The target, a quercetin dioxygenase-like cupin family protein from Pseudomonadota: MTIFRTLAVLLLLAAGTAGAEQAPISARVTPLMTKALGDYPGKETLMLTVAYPPGAVDPVHRHNAHGFIYVLEGSIVMSVQGGEPVTLTAGQTFYEGPNDVHTIGRNASLTKPAKFLVFLLKNSDEPVLTPTH

The starting design, a 92-residue minibinder: QEKYMTLEEAIAKAKEYYPDKTDEEAEEMFNQSIENIAAEFKDEDGKVNIDELSAELKANSDPDEAVDVYFFYDEDGRFAAKFDNGKIYRFR

This is the structural model for those sequences.
């Protein structure tokens, strides 16, 4: 029996491996600055903005950093593993530590954009983001 | 009560951010985002709590810009969305 709805039916049948399931609407990242901290050897700070198009969903990841989020516009949903999801609007903040796994990061809205500032304090040789599976 | 955004309007908004995507590609991205969001509302049996999902999406939308979407379980027990144009997208 062929269950036939739009072209997406075939993508669902290949669900464990299909690229379409792993390609949601995603964040757009704009780097702003990086600063080495001379009085804290081996540390650097990084500042960037993240734009969430309507419906954007981040993959599960970690930063290996102290991360501070400040919402600039719209609404976002954030969680780390073991914590409850929180909805944040403009002016609100979120923290994730170097041992946290970022489990939910998304736009709260299917229709409105969101944008937030990220400040990271990390070791200079750590990547900004490490995917997890 | 309120005017809702159609699927076509939601896809057009997505394409503002992805101008090189076709309508079909943008629709697939949008539906994948819905599926990822819906996964947050699964109970311990793996069933999506449709009331909680719908309330979440509505609470964070302007009344005039919420997407016109109806979630349901079809006759085969698959989680699905029906849009204003009659299209049905069945999730895993």
């Amino acid at each position: 029996m062929t269950i036939f709805r739009t072209l997406a039916v075939l993508l669902l049948l290949a669900a464990g491996t299909a690229g379409a399931e792993q390609a949601p609407i995603s964040a757009r990242v704009t780097p702003l600055m990086t600063k080495a901290l001379g009085d804290y050897p081996g540390k650097e700070t990084l500042m960037l903005t993240v734009a969430y198009p309507p419906g954007a969903v981040d993959p599960v990841h970690r930063h290996n950093a102290h991360g501070f989020i400040y919402v600039l516009e719209g609404s976002i949903v954030m969680s780390v593993q073991g914590g409850e999801p929180v909805t944040l609007t403009a002016g609100q903040t979120f923290y994730e530590g170097p041992n946290d796994v970022h489990t939910i990061g998304r736009n709260a809205s299917l229709t409105k954009p969101a944008k937030f500032l990220v400040f990271l304090l990390k070791n200079s040789d750590e990547p900004v983001l490490t995917p997890t599976h | 009560q309120e005017k809702y955004m159609t699927l076509e309007e939601a896809i057009a908004k997505a394409k503002e951010y992805y101008p090189d995507k076709t309508d079909e590609e943008a629709e697939e991205m949008f539906n994948q985002s819905i599926e990822n969001i819906a996964a947050e509302f699964k109970d311990e049996d793996g069933k999506v709590n449709i009331d909680e999902l719908s309330a979440e999406l509505k609470a964070n939308s302007d009344p005039d810009e919420a997407v016109d979407v109806y979630f349901f379980y079809d006759e085969d027990g698959r989680f699905a969305a029906k849009f204003d144009n009659g299209k049905i997208y069945r999730f895993r």

The site on the target consists mostly of loops, around Ile25, Gly55 and Leu110, together with strand residues such as Arg28 and Arg106. The binder lays its second helix across this surface, with further contacts from its first and third helices and nearby loops. All structures here are computed, and the binding outcomes are judged from those models rather than measured. Each variant is built on the best design so far, called the template.

Binder Ser33, in the second helix, hydrogen-bonds to the backbone of target Ile25 and Gly55, while binder Arg78, in a strand, makes no lasting contact. Is the S33N/R78K variant better, worse or a tie?

Prediction: Far worse. No reliable bound arrangement emerges. Asparagine may be too long to reproduce serine's backbone bonds, although the two edits are not tested apart.

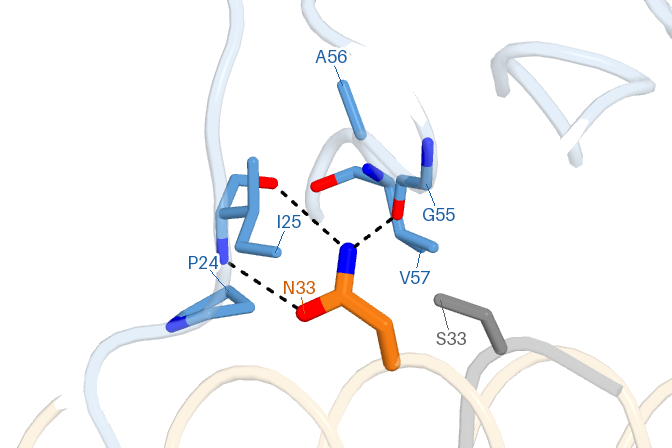
S33N, with the old side chain gray, the new one orange, and target residues including Ile25, Gly55 and Val57 blue. In every panel, a dashed line is a polar contact in that particular model; a bond that most other predictions lack is treated as absent in the text.

Suppose N60E and V67I are introduced. Binder Asn60, in the third helix, rests against target Ala108, and binder Val67, in a loop, against target Leu110. What happens to binding?

Prediction: It likely improves, and both edits enter the template. Glu60 only grazes target Ser109 and Lys112, while Ile67 keeps the Leu110 contact. Packing against target Lys112 passes from binder Asp62 to Glu65. A negative charge near that lysine or a larger hydrophobic side chain beside the leucine could explain the gain.

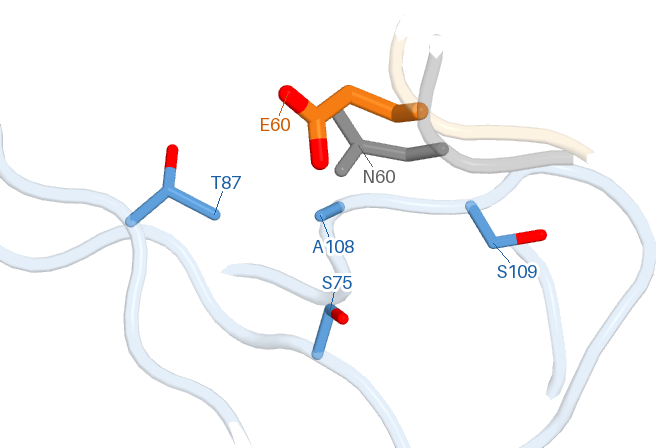
N60E beside target Ser75, Thr87, Ala108 and Ser109.

Binder Glu56, in the third helix, forms a salt bridge with target Arg106, and the binder's loop residue Asp68 has no regular target partner. True or false: the E56Y/D68S variant outperforms the template?

Prediction: False, it underperforms. Tyr56 lies against target Arg106 and hydrogen-bonds to it and to the Ala108 backbone, and the binder shifts position. The new bonds may not repay the lost charge pair in this setting, or Ser68 may unsettle its loop.

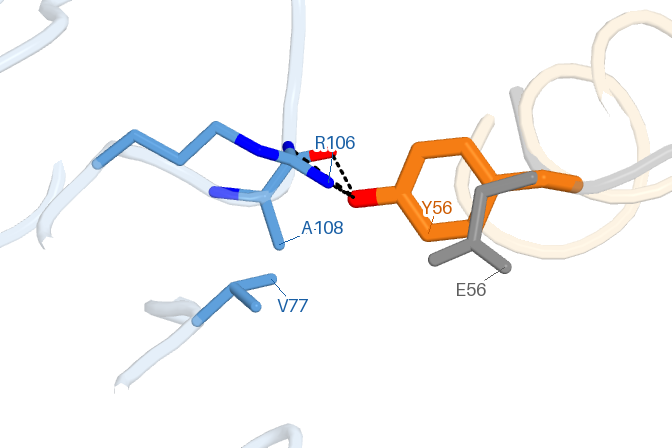
E56Y with target Val77, Arg106 and Ala108.

S33A removes the binder hydroxyl that bonds to target Ile25 and Gly55, and E56Y replaces the glutamate paired with target Arg106. Which tag fits this variant: better, worse or tie?

Prediction: Worse, by a wide margin. Tyr56 again bonds to target Arg106 and Ala108. Ala33 still touches target Gly55 but loses both backbone bonds, which suggests that being small is not enough at this position.

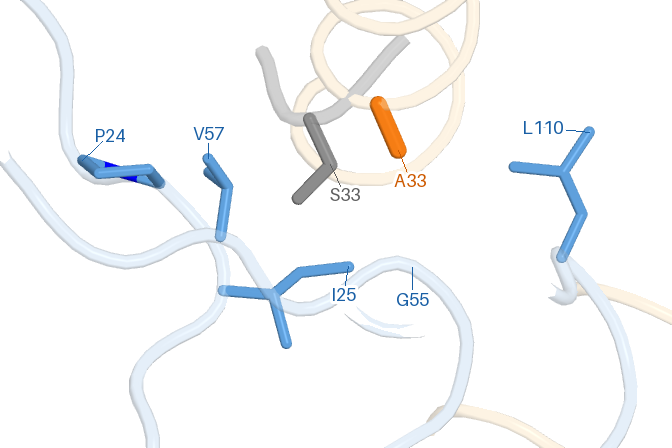
S33A among target Pro24, Ile25, Gly55, Val57 and Leu110.

Binder Lys13, in the first helix, brushes target Pro54 and Thr111, while binder Ser33 holds the backbone of two target loops. What would K13R and S33D together do to binding?

Prediction: It would probably weaken sharply, and the model finds no dependable placement for the binder. A plausible cause is aspartate's charge, which is costly to bury and is repelled by backbone carbonyl oxygens.

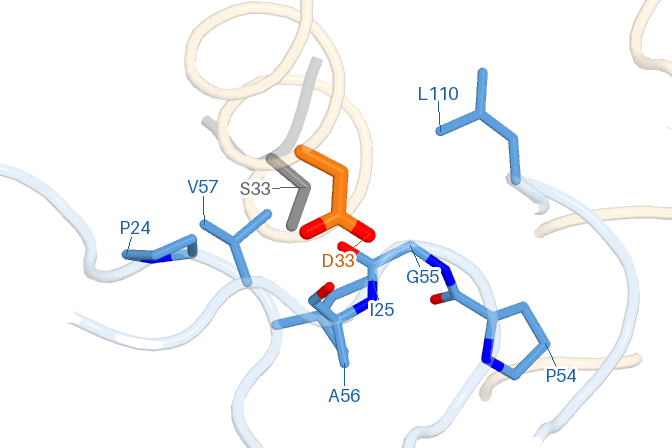
S33D, overlaid on the template's pose, near target Ile25, Pro54 and Gly55.

D45N changes a binder loop residue with no stable target contact, and E56Y changes the salt-bridge partner of target Arg106. True or false: this variant beats the template?

Prediction: False, it does worse. Tyr56 bonds to target Arg106 and Ala108, and binder Lys13 gains a bond to the target's Thr111 backbone. However, binder Glu65 lets go of target Thr111 and Lys112, and binder Ile37 leaves target Val57. These losses, with the salt bridge, may outweigh the gains.

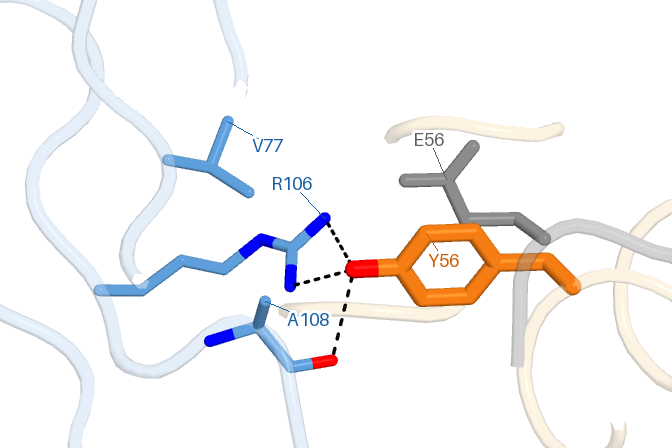
E56Y next to target Val77, Arg106 and Ala108.

In the binder's second helix, Gln32 lies along target Gln22, Ala23 and Pro24, and Ile37 presses on target Val57 and Arg106. How should Q32L/I37G be tagged: better, worse or tie?

Prediction: Much worse, with no convincing complex. Glycine removes a hydrophobic side chain and tends to destabilize helices, making it the likelier cause, though Leu32 may contribute.

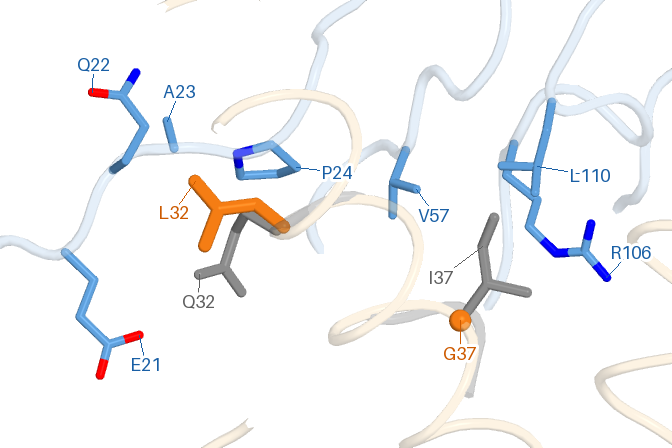
Q32L and I37G, placed on the template's pose, with target Gln22, Pro24, Val57 and Arg106.

Suppose the binder takes K13R, where lysine skims target Pro54 and Thr111, and Q32N, where glutamine covers target Gln22 through Pro24. How does binding respond?

Prediction: Probably with little change, so the template stays. Arg13 bonds to the backbone of target Thr111, and Asn32 bonds to that of target Gln22 while still touching Pro24. Such bonds at the rim may earn little because water satisfies the same groups.

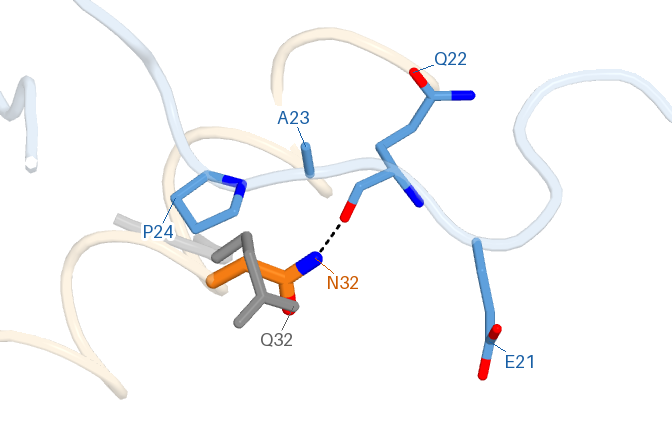
Q32N alongside target Glu21, Gln22, Ala23 and Pro24.

Two hydrophobic residues of the binder's second helix are Met29, against target Pro24 and Ile25, and Ile34, against target Leu110. True or false: M29R/I34M outperforms the template?

Prediction: False, it falls far behind, and its position on the target is uncertain. Arginine brings charge to a nonpolar patch, and methionine replaces a compact branched side chain with a flexible one. Either could spoil the fit.

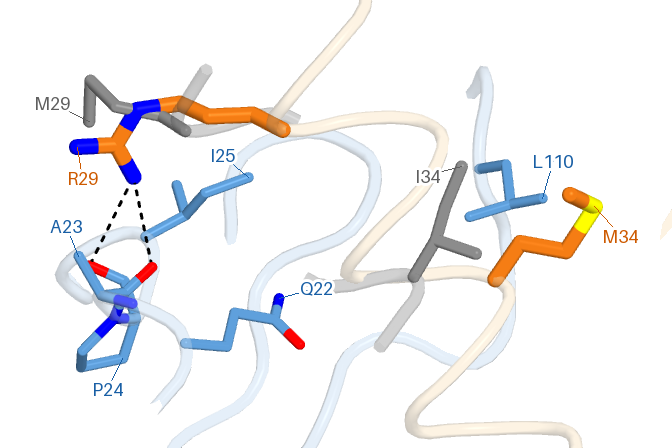
M29R and I34M with target Pro24, Ile25 and Leu110.

Binder Phe30 leans on target Leu110, one helical turn from where binder Ser33 bonds to target Ile25 and Gly55. Is F30W/S33F better, worse or a tie?

Prediction: Far worse. The binder sits differently, with Trp30 on target Leu110 and Thr111, and Phe33 on target Ala108, Ser109 and Leu110. Serine's backbone bonds are gone, and the original arrangement probably has no room for the added bulk.

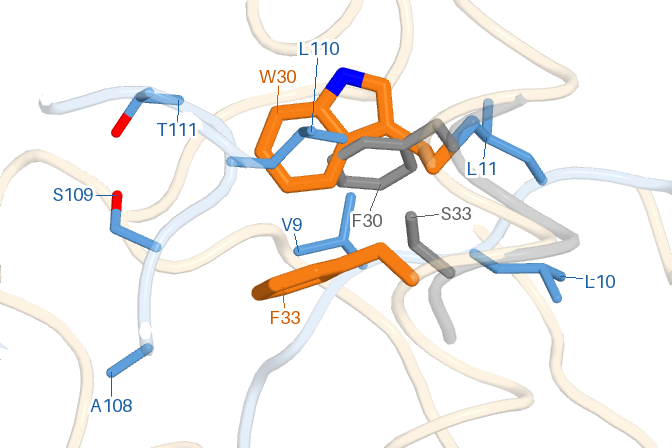
S33F and F30W, with the template overlaid on the new pose, near target Val9 to Leu11 and Ala108 to Thr111.

Binder Ala14, in the first helix, only just reaches target Ile25 and Pro54, and binder Glu56 pairs with target Arg106. If A14V and E56Y are introduced, what happens to binding?

Prediction: It likely improves, and both edits are carried forward. Val14 settles against target Ile25, while Tyr56 bonds to target Arg106 and Ala108. Binder Ile37 now meets target Leu110, and the backbone of binder Glu60 bonds to target Ser109. Since E56Y loses with its other partners, valine's fuller hydrophobic packing is the likelier source of the gain, but A14V is not tested alone.

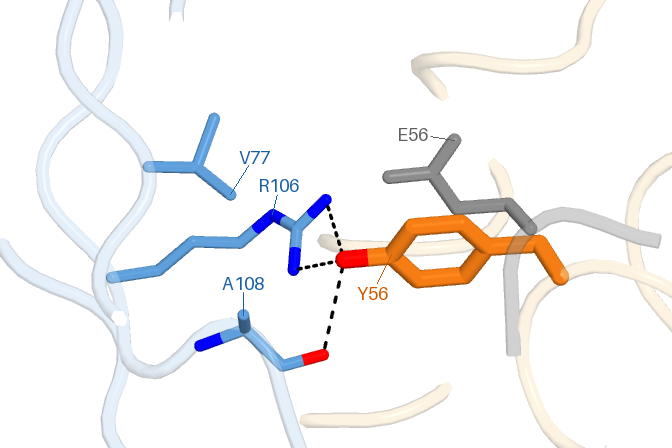
E56Y facing target Val77, Arg106 and Ala108.

Binder Asn31, in the second helix, has no lasting target contact, and binder Ile67 now lightly touches target Leu110 and Thr111. True or false: N31V/I67G binds better than the template?

Prediction: False, it does much worse. Neither new residue engages the target, and so small a contact loss does not explain the drop. Glycine may loosen the binder's loop, or valine may strain the helix.

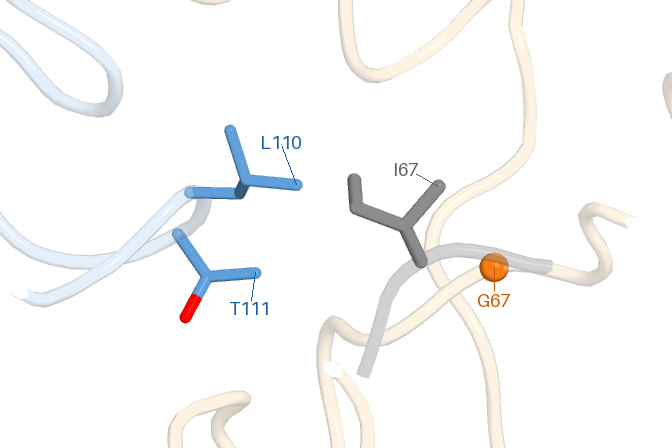
I67G near target Leu110 and Thr111.

I50K changes a residue of the binder's third helix that does not engage the target, and I67A shortens the side chain skimming target Leu110 and Thr111. Which tag applies: better, worse or tie?

Prediction: Worse, and greatly so. Neither Lys50 nor Ala67 holds a target contact. Elsewhere, binder Ile37 and Leu57 come off target Leu110, and binder Ser33 no longer packs against target Gly55. One or both replaced isoleucines probably brace the binding surface from within.

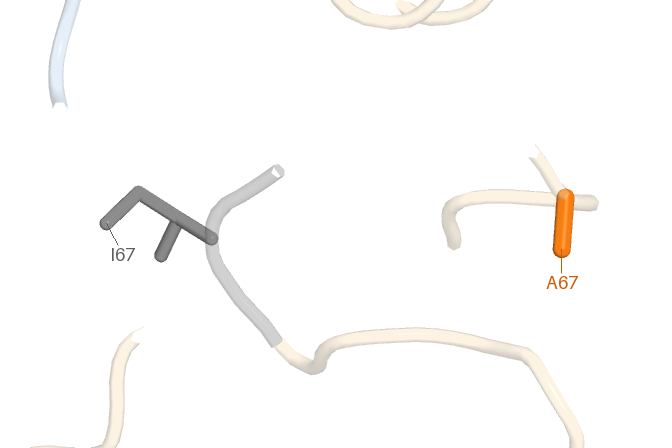
I67A, with the template superimposed on the new pose and no target residue close enough to draw.

Suppose M29L and N36G are made in the binder's second helix, where Met29 rests on target Ile25 and Asn36 on target Val57. What becomes of binding?

Prediction: It probably weakens a great deal. Leu29 makes only glancing contact with target Ala23, Pro24 and Ile25, and Gly36 loses hold of Val57. Thinner packing at both places and a more flexible helix may all play a part.

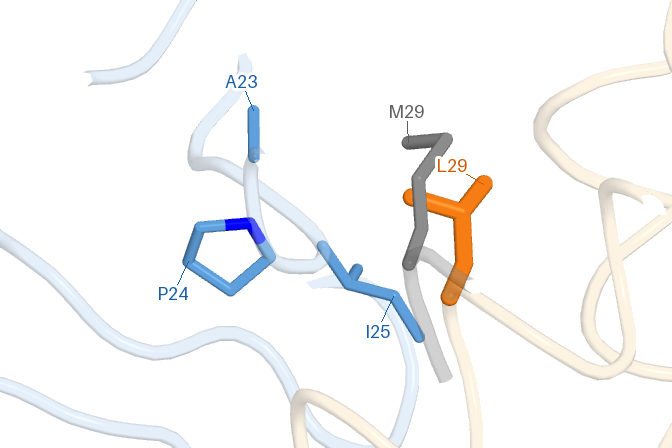
M29L beside target Ala23, Pro24 and Ile25.

Binder Ser33 nestles against target Ile25 and Gly55 and bonds to their backbone, while binder Asn36 covers target Val57. True or false: S33L/N36D surpasses the template?

Prediction: False, it fares far worse and yields no trustworthy bound structure. Leucine's side chain cannot hydrogen-bond and probably crowds the loops, while aspartate would put a charge beside nonpolar Val57.

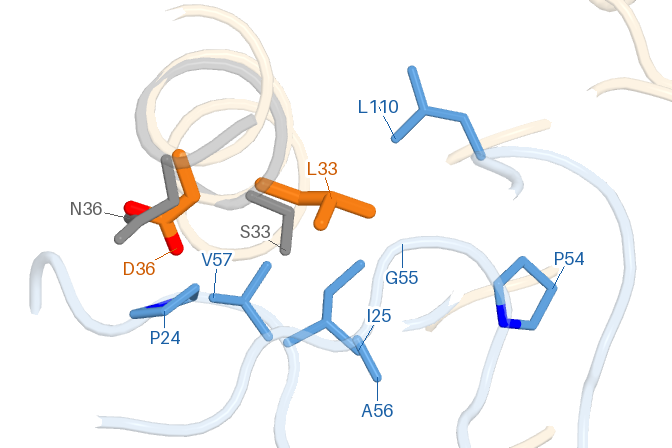
S33L and N36D, laid onto the template's pose, with target Ile25, Gly55 and Val57.

Binder Tyr18, in a loop, bonds to the backbone of target Ser26 and lies against Ser26 and Arg28. Binder Gln32 touches target Ala23 and Pro24. Is Y18L/Q32R better, worse or a tie?

Prediction: A tie, leaving the template unchanged. Leu18 loses tyrosine's contacts, but Arg32 keeps glutamine's and adds a salt bridge to target Glu21. Binder Lys13 and Glu28 also gain bonds to the target backbone, so gains and losses may cancel.

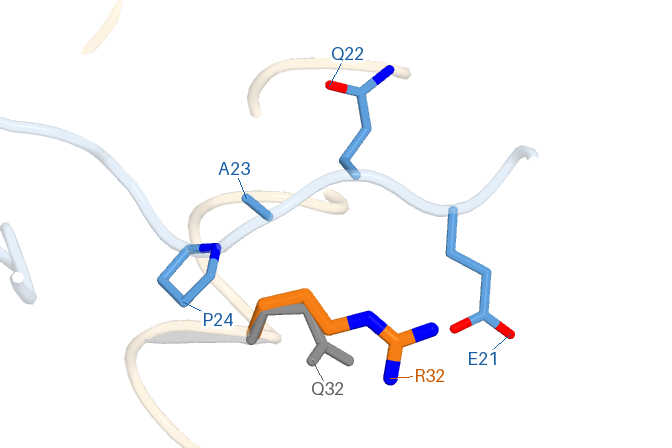
Q32R with target Glu21, Gln22, Ala23 and Pro24.

Suppose Y18V replaces the binder tyrosine lying on target Ser26 and Arg28, and E28V replaces the second-helix glutamate touching target Gln22. What happens to binding?

Prediction: It probably weakens. Val18 just reaches target Arg28, and binder Val28 brushes target Glu21 and Gln22. The bond to target Ser26 is lost again, this time with no new salt bridge that might compensate.

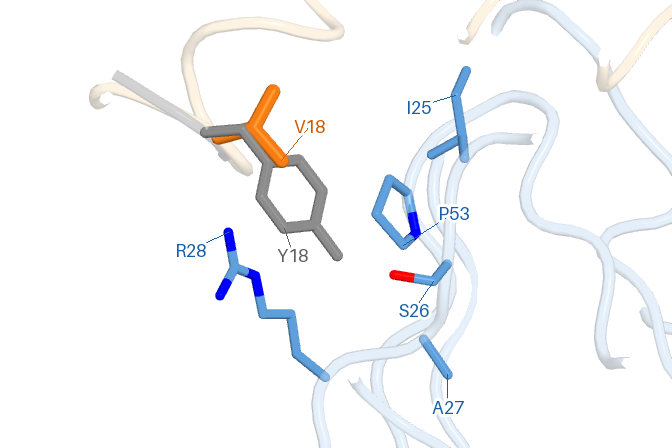
Y18V near target Ile25, Ser26, Ala27, Arg28 and Pro53.

The best design overall carries A14V, E56Y, N60E and V67I. Its interface is modelled with confidence, and it is predicted to bind far better than the starting design.

Its sequence: QEKYMTLEEAIAKVKEYYPDKTDEEAEEMFNQSIENIAAEFKDEDGKVNIDELSAYLKAESDPDEAIDVYFFYDEDGRFAAKFDNGKIYRFR

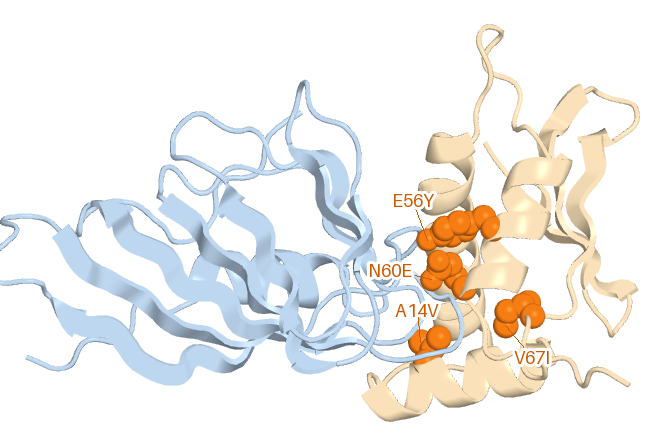
The whole final complex, with the target pale blue, the binder pale orange and the side chains changed from the start as orange spheres.

What, then, does this target want from a binder? The predictions favor a small hydrogen-bonding side chain at binder position 33, where serine links the backbone of target Ile25 and Gly55. Every variant that replaces it fares far worse, though each also carries a second edit. Around it they favor hydrophobic packing, with binder Val14, Met29 and Phe30 on target Ile25, and binder Ile34, Ile37 and Leu57 on target Leu110. Binder Asn36 covers target Val57.

Polar contacts complete the favored interface. Target Arg106 takes a salt bridge from binder Glu40 and a hydrogen bond from binder Tyr56, although that tyrosine comes out ahead only alongside Val14. Binder Asp62 pairs with target Lys112, binder Glu60 meets target Ala108 and Ser109, and the rings of binder Tyr17 and Tyr18 lie near target Arg28. Binder positions 13 and 32 appear to tolerate other polar side chains.

The predictions argue against glycine in the second helix, new charges facing nonpolar patches, and bulk at binder position 33. They also favor keeping large hydrophobic residues at binder positions 50 and 67, which make little or no contact with the target but may hold the interface in shape.